# Reshaping a nanobody against a MalT-like TPR domain

We start with a nanobody whose CDR loops rest on a largely helical target, the MalT-like TPR region domain-containing protein of Merismopedia glauca.

Target sequence: MNGQCYALLMLGFIHLWQDDYPRAISYFQDTLSQAKLYRYKHHMAISLAQLSYIYSGTDRIDLAQKLAKQALAVARKTDNAFFQLHH

Starting nanobody: EVQLQASGGGLVQAGGSLRLSCAASRSISDSLSSGWYRQAPGKQRELVASIFEAGLTIYPDSVKGRFAISRDNAENTVYLQMNSLKPEDTAVYYCNTEDNDLEEFWGQGTQVTVSS

Backbone model:
């Protein structure tokens, strides 16, 4: 269960690193779905942050800002060191 | 504390539609997310749909394309539109909201029964 969520997250990053934003978005959304279902708060914060990052490079800056605020709120409650180190 | 009341369940033929409502006792417009879960007898509860404050919606593959979650902030209500219903959708459906402190609030379940 946790391993599937981690694998989806890594696929999101791989496509992000290849500038394949549609697939990166799809994988981060799948990660968020799994994180929500199984209450993996750290994966939720990371997924929201990465979706925010992708949208910040588009005409959807209002969506990016809202997602960043939500990612930060989740991260503060989870003590997610990975999220804090990358932001 | 937010109190949630789920309604709209019932008996429906396969291929039919239902709309579930989840009314909140106060504003949920700035909560982290709201969602619908279901649990059939002898099975684990599963996520059916979630909508984030930012407007992002998520669905598992089992309902993607058939179910749609929406939110009416003026009415403090979250909806689940369920189309093309199948007998395997039979379950008790629960709504929930999660605030920015990650506290979850759950409604009572509403039974959905899909006959073949």
């Amino acid at each position: 269960m946790n391993g599937q969520c981690y694998a989806l997250l890594m696929l999101g990053f791989i496509h992000l690193w290849q500038d394949d934003y549609p697939r990166a978005i799809s994988y981060f959304q799948d990660t968020l779905s799994q994180a929500k279902l199984y209450r993996y708060k750290h994966h939720m914060a990371i997924s929201l942050a990465q979706l925010s990052y992708i949208y910040s490079g588009t005409d959807r800056i209002d969506l990016a800002q809202k997602l960043a605020k939500q990612a930060l709120a989740v991260a503060r409650k989870t003590d997610n060191a990975f999220f804090q180190l990358h932001h | 504390e937010v109190q949630l009341q789920a309604s709209g369940g019932g008996l429906v033929q396969a291929g039919g539609s239902l709309r579930l409502s989840c009314a909140a006792s106060r504003s949920i417009s700035d909560s982290l997310s709201s969602g619908w879960y279901r649990q059939a007898p002898g099975k684990q509860r599963e996520l059916v749909a979630s909508i984030f404050e930012a407007g992002l919606t998520i669905y598992p593959d089992s309902v993607k394309g058939r179910f749609a979650i929406s939110r009416d902030n003026a009415e403090n209500t979250v909806y689940l539109q369920m189309n093309s219903l199948k007998p395997e959708d039979t379950a008790v459906y629960y709504c929930n909201t999660e605030d920015n402190d990650l506290e979850e609030f759950w409604g009572q379940g509403t039974q959905v029964t899909v006959s073949s």

Numbering is sequential along each chain, with no antibody scheme. The nanobody's CDR2 lies against the target's Leu32, Leu48 and Leu67, CDR1 meets Gln70 and Val74, and acidic CDR3 residues pair with Lys36, Arg39 and Lys77.

Every structure and binding effect here is computed rather than measured. Each trial is compared with the baseline, the best design so far.

## Trial 1: F52Y and E104S

In the binder, Phe52 packs against the target's Leu32 and Leu48, while Glu104 forms a salt bridge with its Arg39. With both substituted, predicted affinity is lower. Tyr52 keeps only Leu32, and Ser104 hardly reaches Arg39. A hydroxyl among leucines or the missing charge could be responsible.

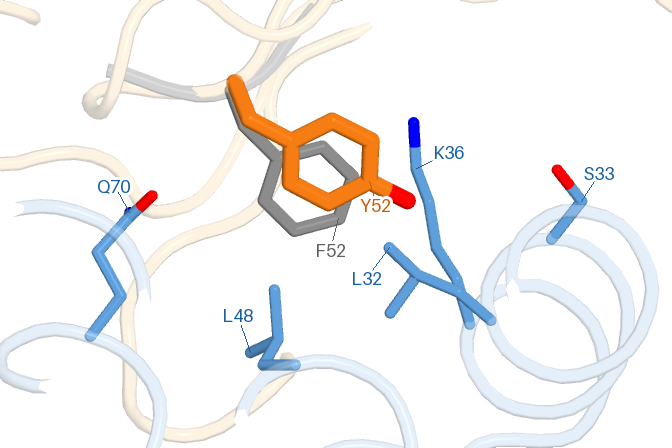
F52Y near the target's Leu32 and Leu48, with the old side chain gray, the new one orange and target residues blue. Only one of the repeated predictions is pictured each time, with dashes for its possible hydrogen bonds; the description keeps to bonds found in a majority of the models.

## Trial 2: I58V and E98W

The binder's Ile58 rests on the target's Leu32 and Ser33, and Glu98 pairs with the target's Lys36. Changing both is expected to hurt badly. No reliable pose emerges; a bulky, uncharged indole may be ill suited to this basic patch.

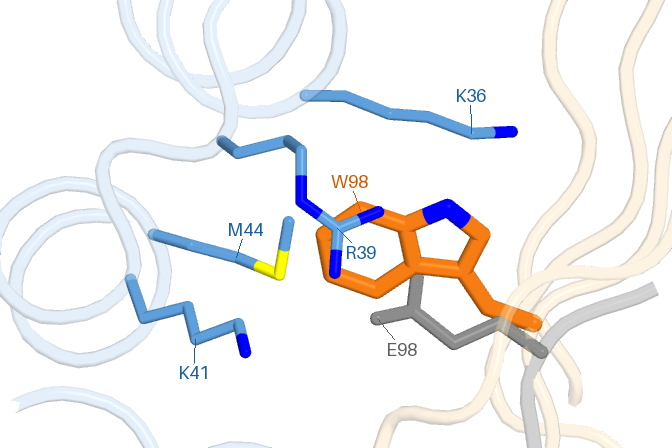
E98W beside the target's Lys36, Arg39, Lys41 and Met44.

## Trial 3: I58V

Now the binder's Ile58, on the target's Leu32 and Ser33, is shortened alone. Predicted affinity is essentially unchanged, and the baseline stays. Val58 keeps Ser33 but loses Leu32. That tolerance points to Trp98 as the likely problem in trial 2.

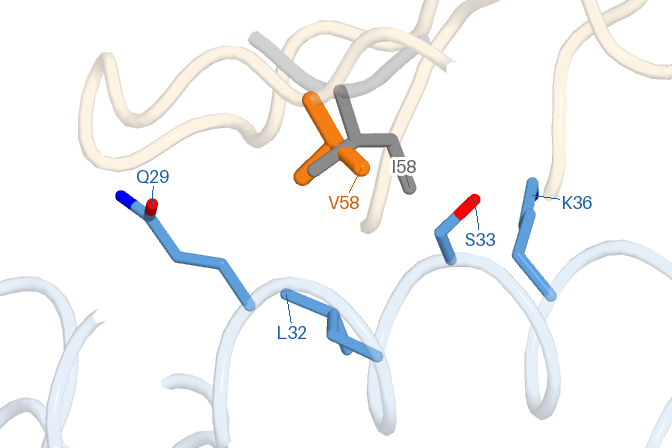
I58V with the target's Gln29, Leu32 and Ser33.

## Trial 4: S50Y and L102R

The binder's Ser50 grazes the target's Lys36, and Leu102 packs on the target's Lys41, Val74 and Lys77. These substitutions are expected to hurt, and the model finds no convincing pose. Arginine may be repelled by the lysines, or tyrosine may lack room.

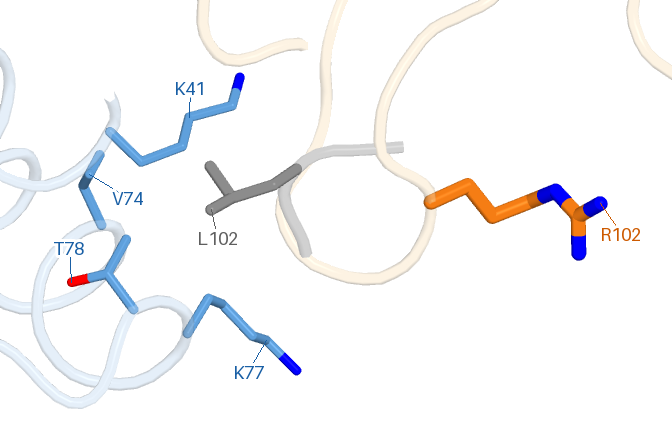
L102R laid onto the earlier design's pose, near the target's Lys41, Val74 and Lys77.

## Trial 5: L56Q

Leu56, in the binder's CDR2, leans on the target's Gln29. With glutamine there, predicted affinity is lower. The contact survives, so the cost may come from putting a flexible, polar side chain near the target's leucines.

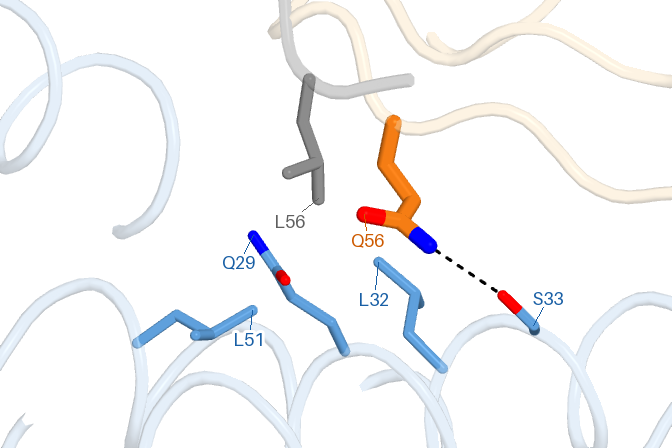
L56Q with the target's Gln29, Leu32 and Leu51.

## Trial 6: E53I and Y59F

Both binder residues are marginal: Glu53 brushes the target's Lys66 and Gln70, and Tyr59 its Ser33. Predicted affinity comes out lower. Ile53 packs on Gln70, Phe59 has no lasting contact, and the binder's Leu56 leaves Gln29. Removing an acid near Lys66 may outweigh the new packing.

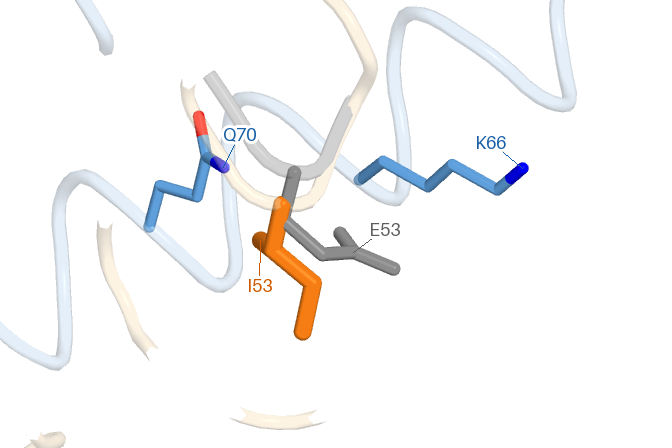
E53I beside the target's Lys66 and Gln70.

## Trial 7: E98Q

The binder's Glu98, salt-bridged to the target's Lys36, becomes an amide of similar shape. This is expected to hurt. Gln98 still hydrogen-bonds to Lys36, which suggests that the negative charge itself matters.

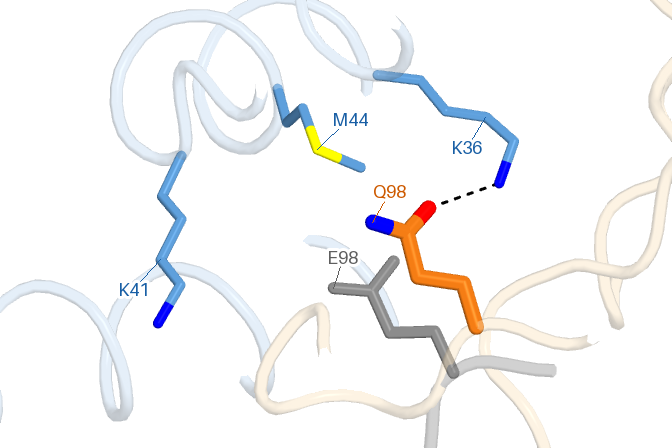
E98Q near the target's Lys36, Lys41 and Met44.

## Trial 8: S31G and F52I

The binder's Ser31 skims the target's Gln70, while Phe52 sits on the target's Leu32 and Leu48. Predicted affinity is lower for the pair, with no dependable pose. Isoleucine may not fill the ring's space, or glycine may loosen CDR1.

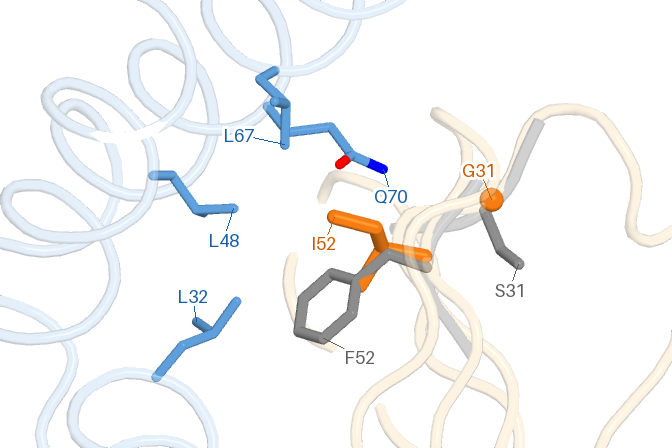
F52I and S31G with the target's Leu32, Leu48, Leu67 and Gln70.

## Trial 9: L32D and L56Y

The binder's Leu32 packs on the target's Gln70 and Val74, with a backbone hydrogen bond to Gln70; Leu56 touches the target's Gln29. Predicted affinity is higher, and both substitutions enter the baseline.

Asp32 keeps the backbone bond and pairs with the target's Lys41 and Lys77. Tyr56 hydrogen-bonds to the target's Gln29 and Tyr55 and packs against them and against Leu32, Leu51, Leu63 and Leu67. A ring with a polar tip seems well matched to this leucine-lined pocket, though the pair shares the credit. Meanwhile, the binder's Glu98 loses its bridge to Lys36.

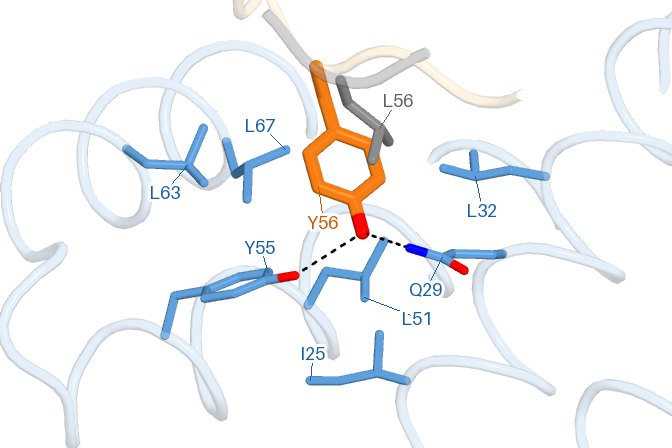
L56Y among the target's Gln29, Leu32, Leu51, Tyr55, Leu63 and Leu67.

## Trial 10: Y56W

The binder's Tyr56, among the target's leucines and bonded to Gln29 and Tyr55, becomes tryptophan. Predicted affinity is far lower, and no trustworthy pose remains. The indole is probably too wide, and it lacks the hydroxyl.

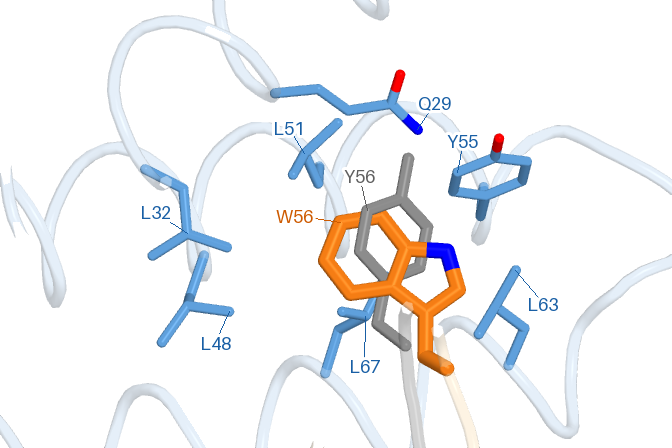
Y56W with the target's Gln29, Leu51, Tyr55, Leu63 and Leu67.

## Trial 11: G35R

Gly35, in the binder's CDR1, only just meets the target's Lys36. Arginine here is expected to hurt greatly. The model cannot settle on a pose, plausibly because a long, positive side chain crowds and repels that lysine.

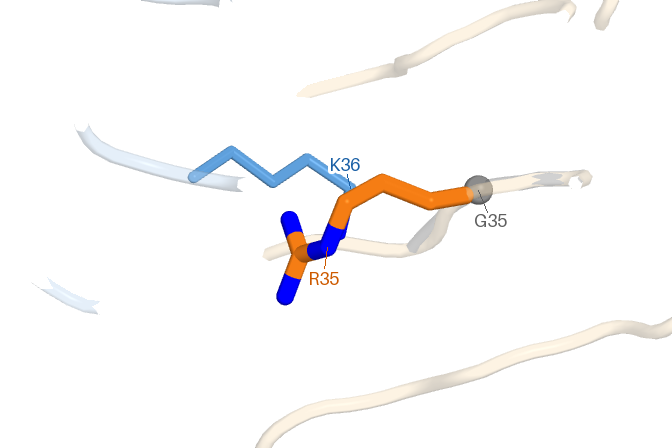
G35R laid onto the earlier design's pose, beside the target's Lys36.

## Trial 12: D32F and L102D

The binder's Asp32 pairs with the target's Lys41 and Lys77, and Leu102 now rests on the target's Ala81. Predicted affinity is much higher, so this becomes the baseline.

Phe32 covers the target's Met44, Gln70 and Val74, keeping the backbone bond to Gln70. Asp102 forms salt bridges with the target's Arg39 and Lys41 and a backbone hydrogen bond to Arg39. The binder's Glu98 also regains Lys36. Each chemistry appears to find its match, the ring on nonpolar surface and the acid among bases.

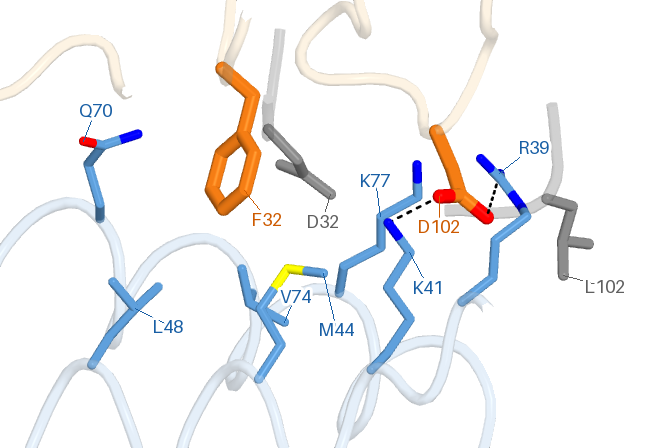
D32F and L102D with the target's Arg39, Lys41, Met44, Gln70 and Val74.

## Trial 13: Y59F

The binder's Tyr59 has no stable contact with the target. Removing its hydroxyl leaves predicted affinity about level, and tyrosine stays. Phe59 merely brushes the target's Ser33. This hints that E53I caused the loss in trial 6, although the baseline differed.

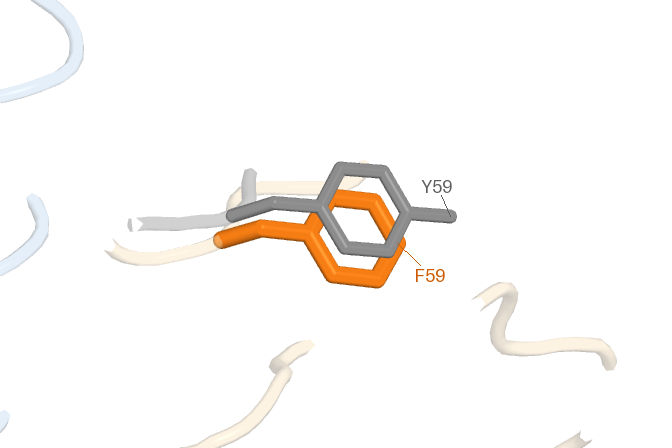
Y59F, with no target residue close enough to be drawn.

## Trial 14: A54S and D101E

The binder's Ala54 packs on the target's Lys66 and Leu67 and makes a backbone hydrogen bond to Gln70; Asp101 grazes the target's Lys77. Together the substitutions are expected to hurt. Ser54 adds a hydrogen bond to Gln70 but loses Leu67, and the binder's Phe52 leaves Leu48. Glu101 remains marginal. Lost hydrophobic packing may cost more than the new bond returns.

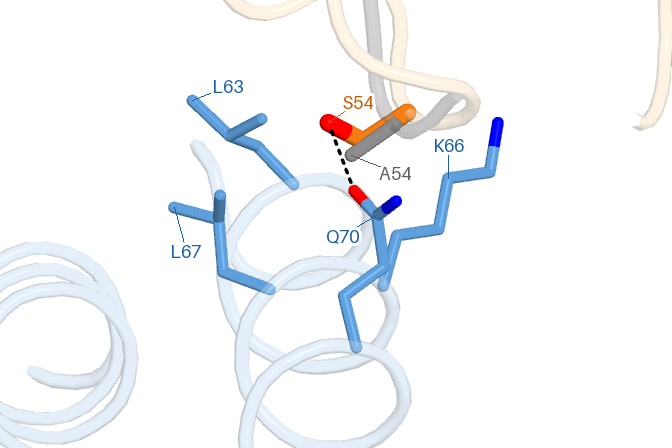
A54S with the target's Leu63, Lys66, Leu67 and Gln70.

## Trial 15: A54G and I58K

The binder's Ala54 sits on the target's Lys66 and Leu67, and Ile58 on its Gln29, Leu32 and Ser33. Predicted affinity is sharply lower, with no credible pose. Glycine removes a packing methyl and lysine brings charge onto nonpolar surface; either could explain it.

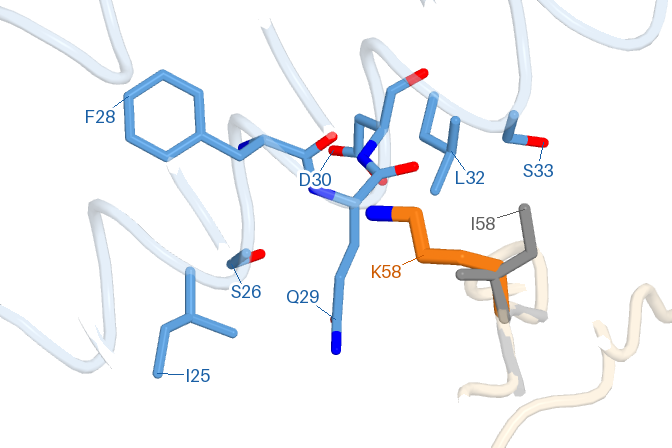
I58K laid onto the earlier design's pose, near the target's Gln29, Asp30, Leu32 and Ser33.

## Trial 16: S50G

The binder's Ser50 now presses on the target's Lys36. Removing its side chain is expected to help, and Gly50 joins the baseline. Glycine scarcely meets Lys36, the binder's Tyr56 gains packing on the target's Leu32, and Glu98 loses its Lys36 bridge. Extra room may let the surfaces settle, but the contacts give no clear explanation.

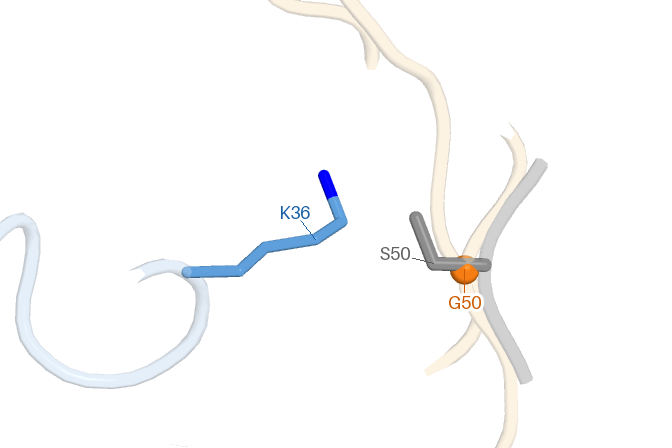
S50G beside the target's Lys36.

## Trial 17: F32D

The binder's Phe32, on the target's Met44, Gln70 and Val74, returns to aspartate. Predicted affinity is far lower. Asp32 keeps the backbone bond to Gln70 and pairs with the target's Lys77, but the packing is gone. This isolates the ring's value, and suggests that trial 9 gained mainly through Tyr56.

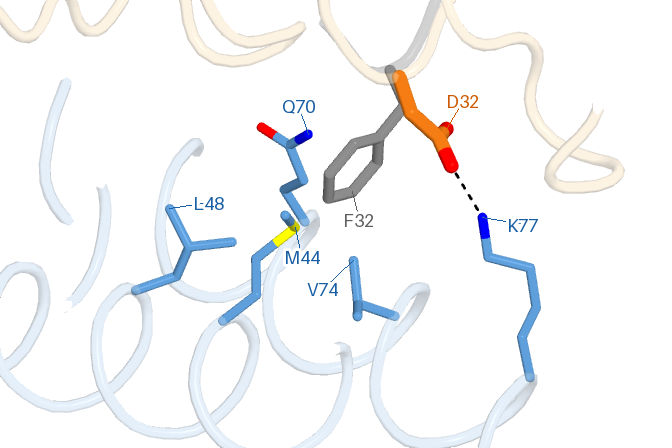
F32D with the target's Met44, Gln70, Val74 and Lys77.

## What this target wants

The best design comes from trial 16 and carries L32F, S50G, L56Y and L102D. Its modelled interface is confident, and its predicted affinity is far higher than at the start.

Final nanobody: EVQLQASGGGLVQAGGSLRLSCAASRSISDSFSSGWYRQAPGKQRELVAGIFEAGYTIYPDSVKGRFAISRDNAENTVYLQMNSLKPEDTAVYYCNTEDNDDEEFWGQGTQVTVSS

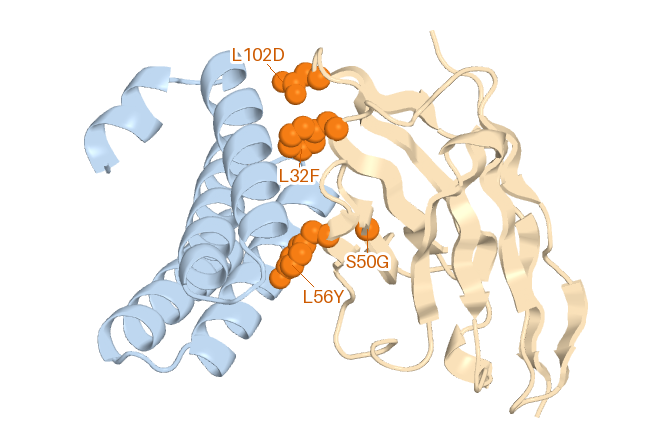
The whole final complex, with the target pale blue, the binder pale orange and side chains that differ from the start as orange spheres.

The predictions favor well-fitted aromatic rings on the binder: Phe32 over the target's Met44 and Val74, Phe52 on its Leu32 and Leu48, and Tyr56 in the leucine pocket, bonded to Gln29 and Tyr55. Around them, they favor alanine at binder position 54, isoleucine or valine at 58, and backbone hydrogen bonds to the target's Gln70.

They also favor acids at binder positions 98, 102 and 104, facing the target's Arg39 and Lys41, and glycines at 35 and 50, leaving room for its Lys36. They argue against positive charge near that basic patch, tryptophan or glutamine at 56 or 98, and trading hydrophobic packing for an extra polar contact.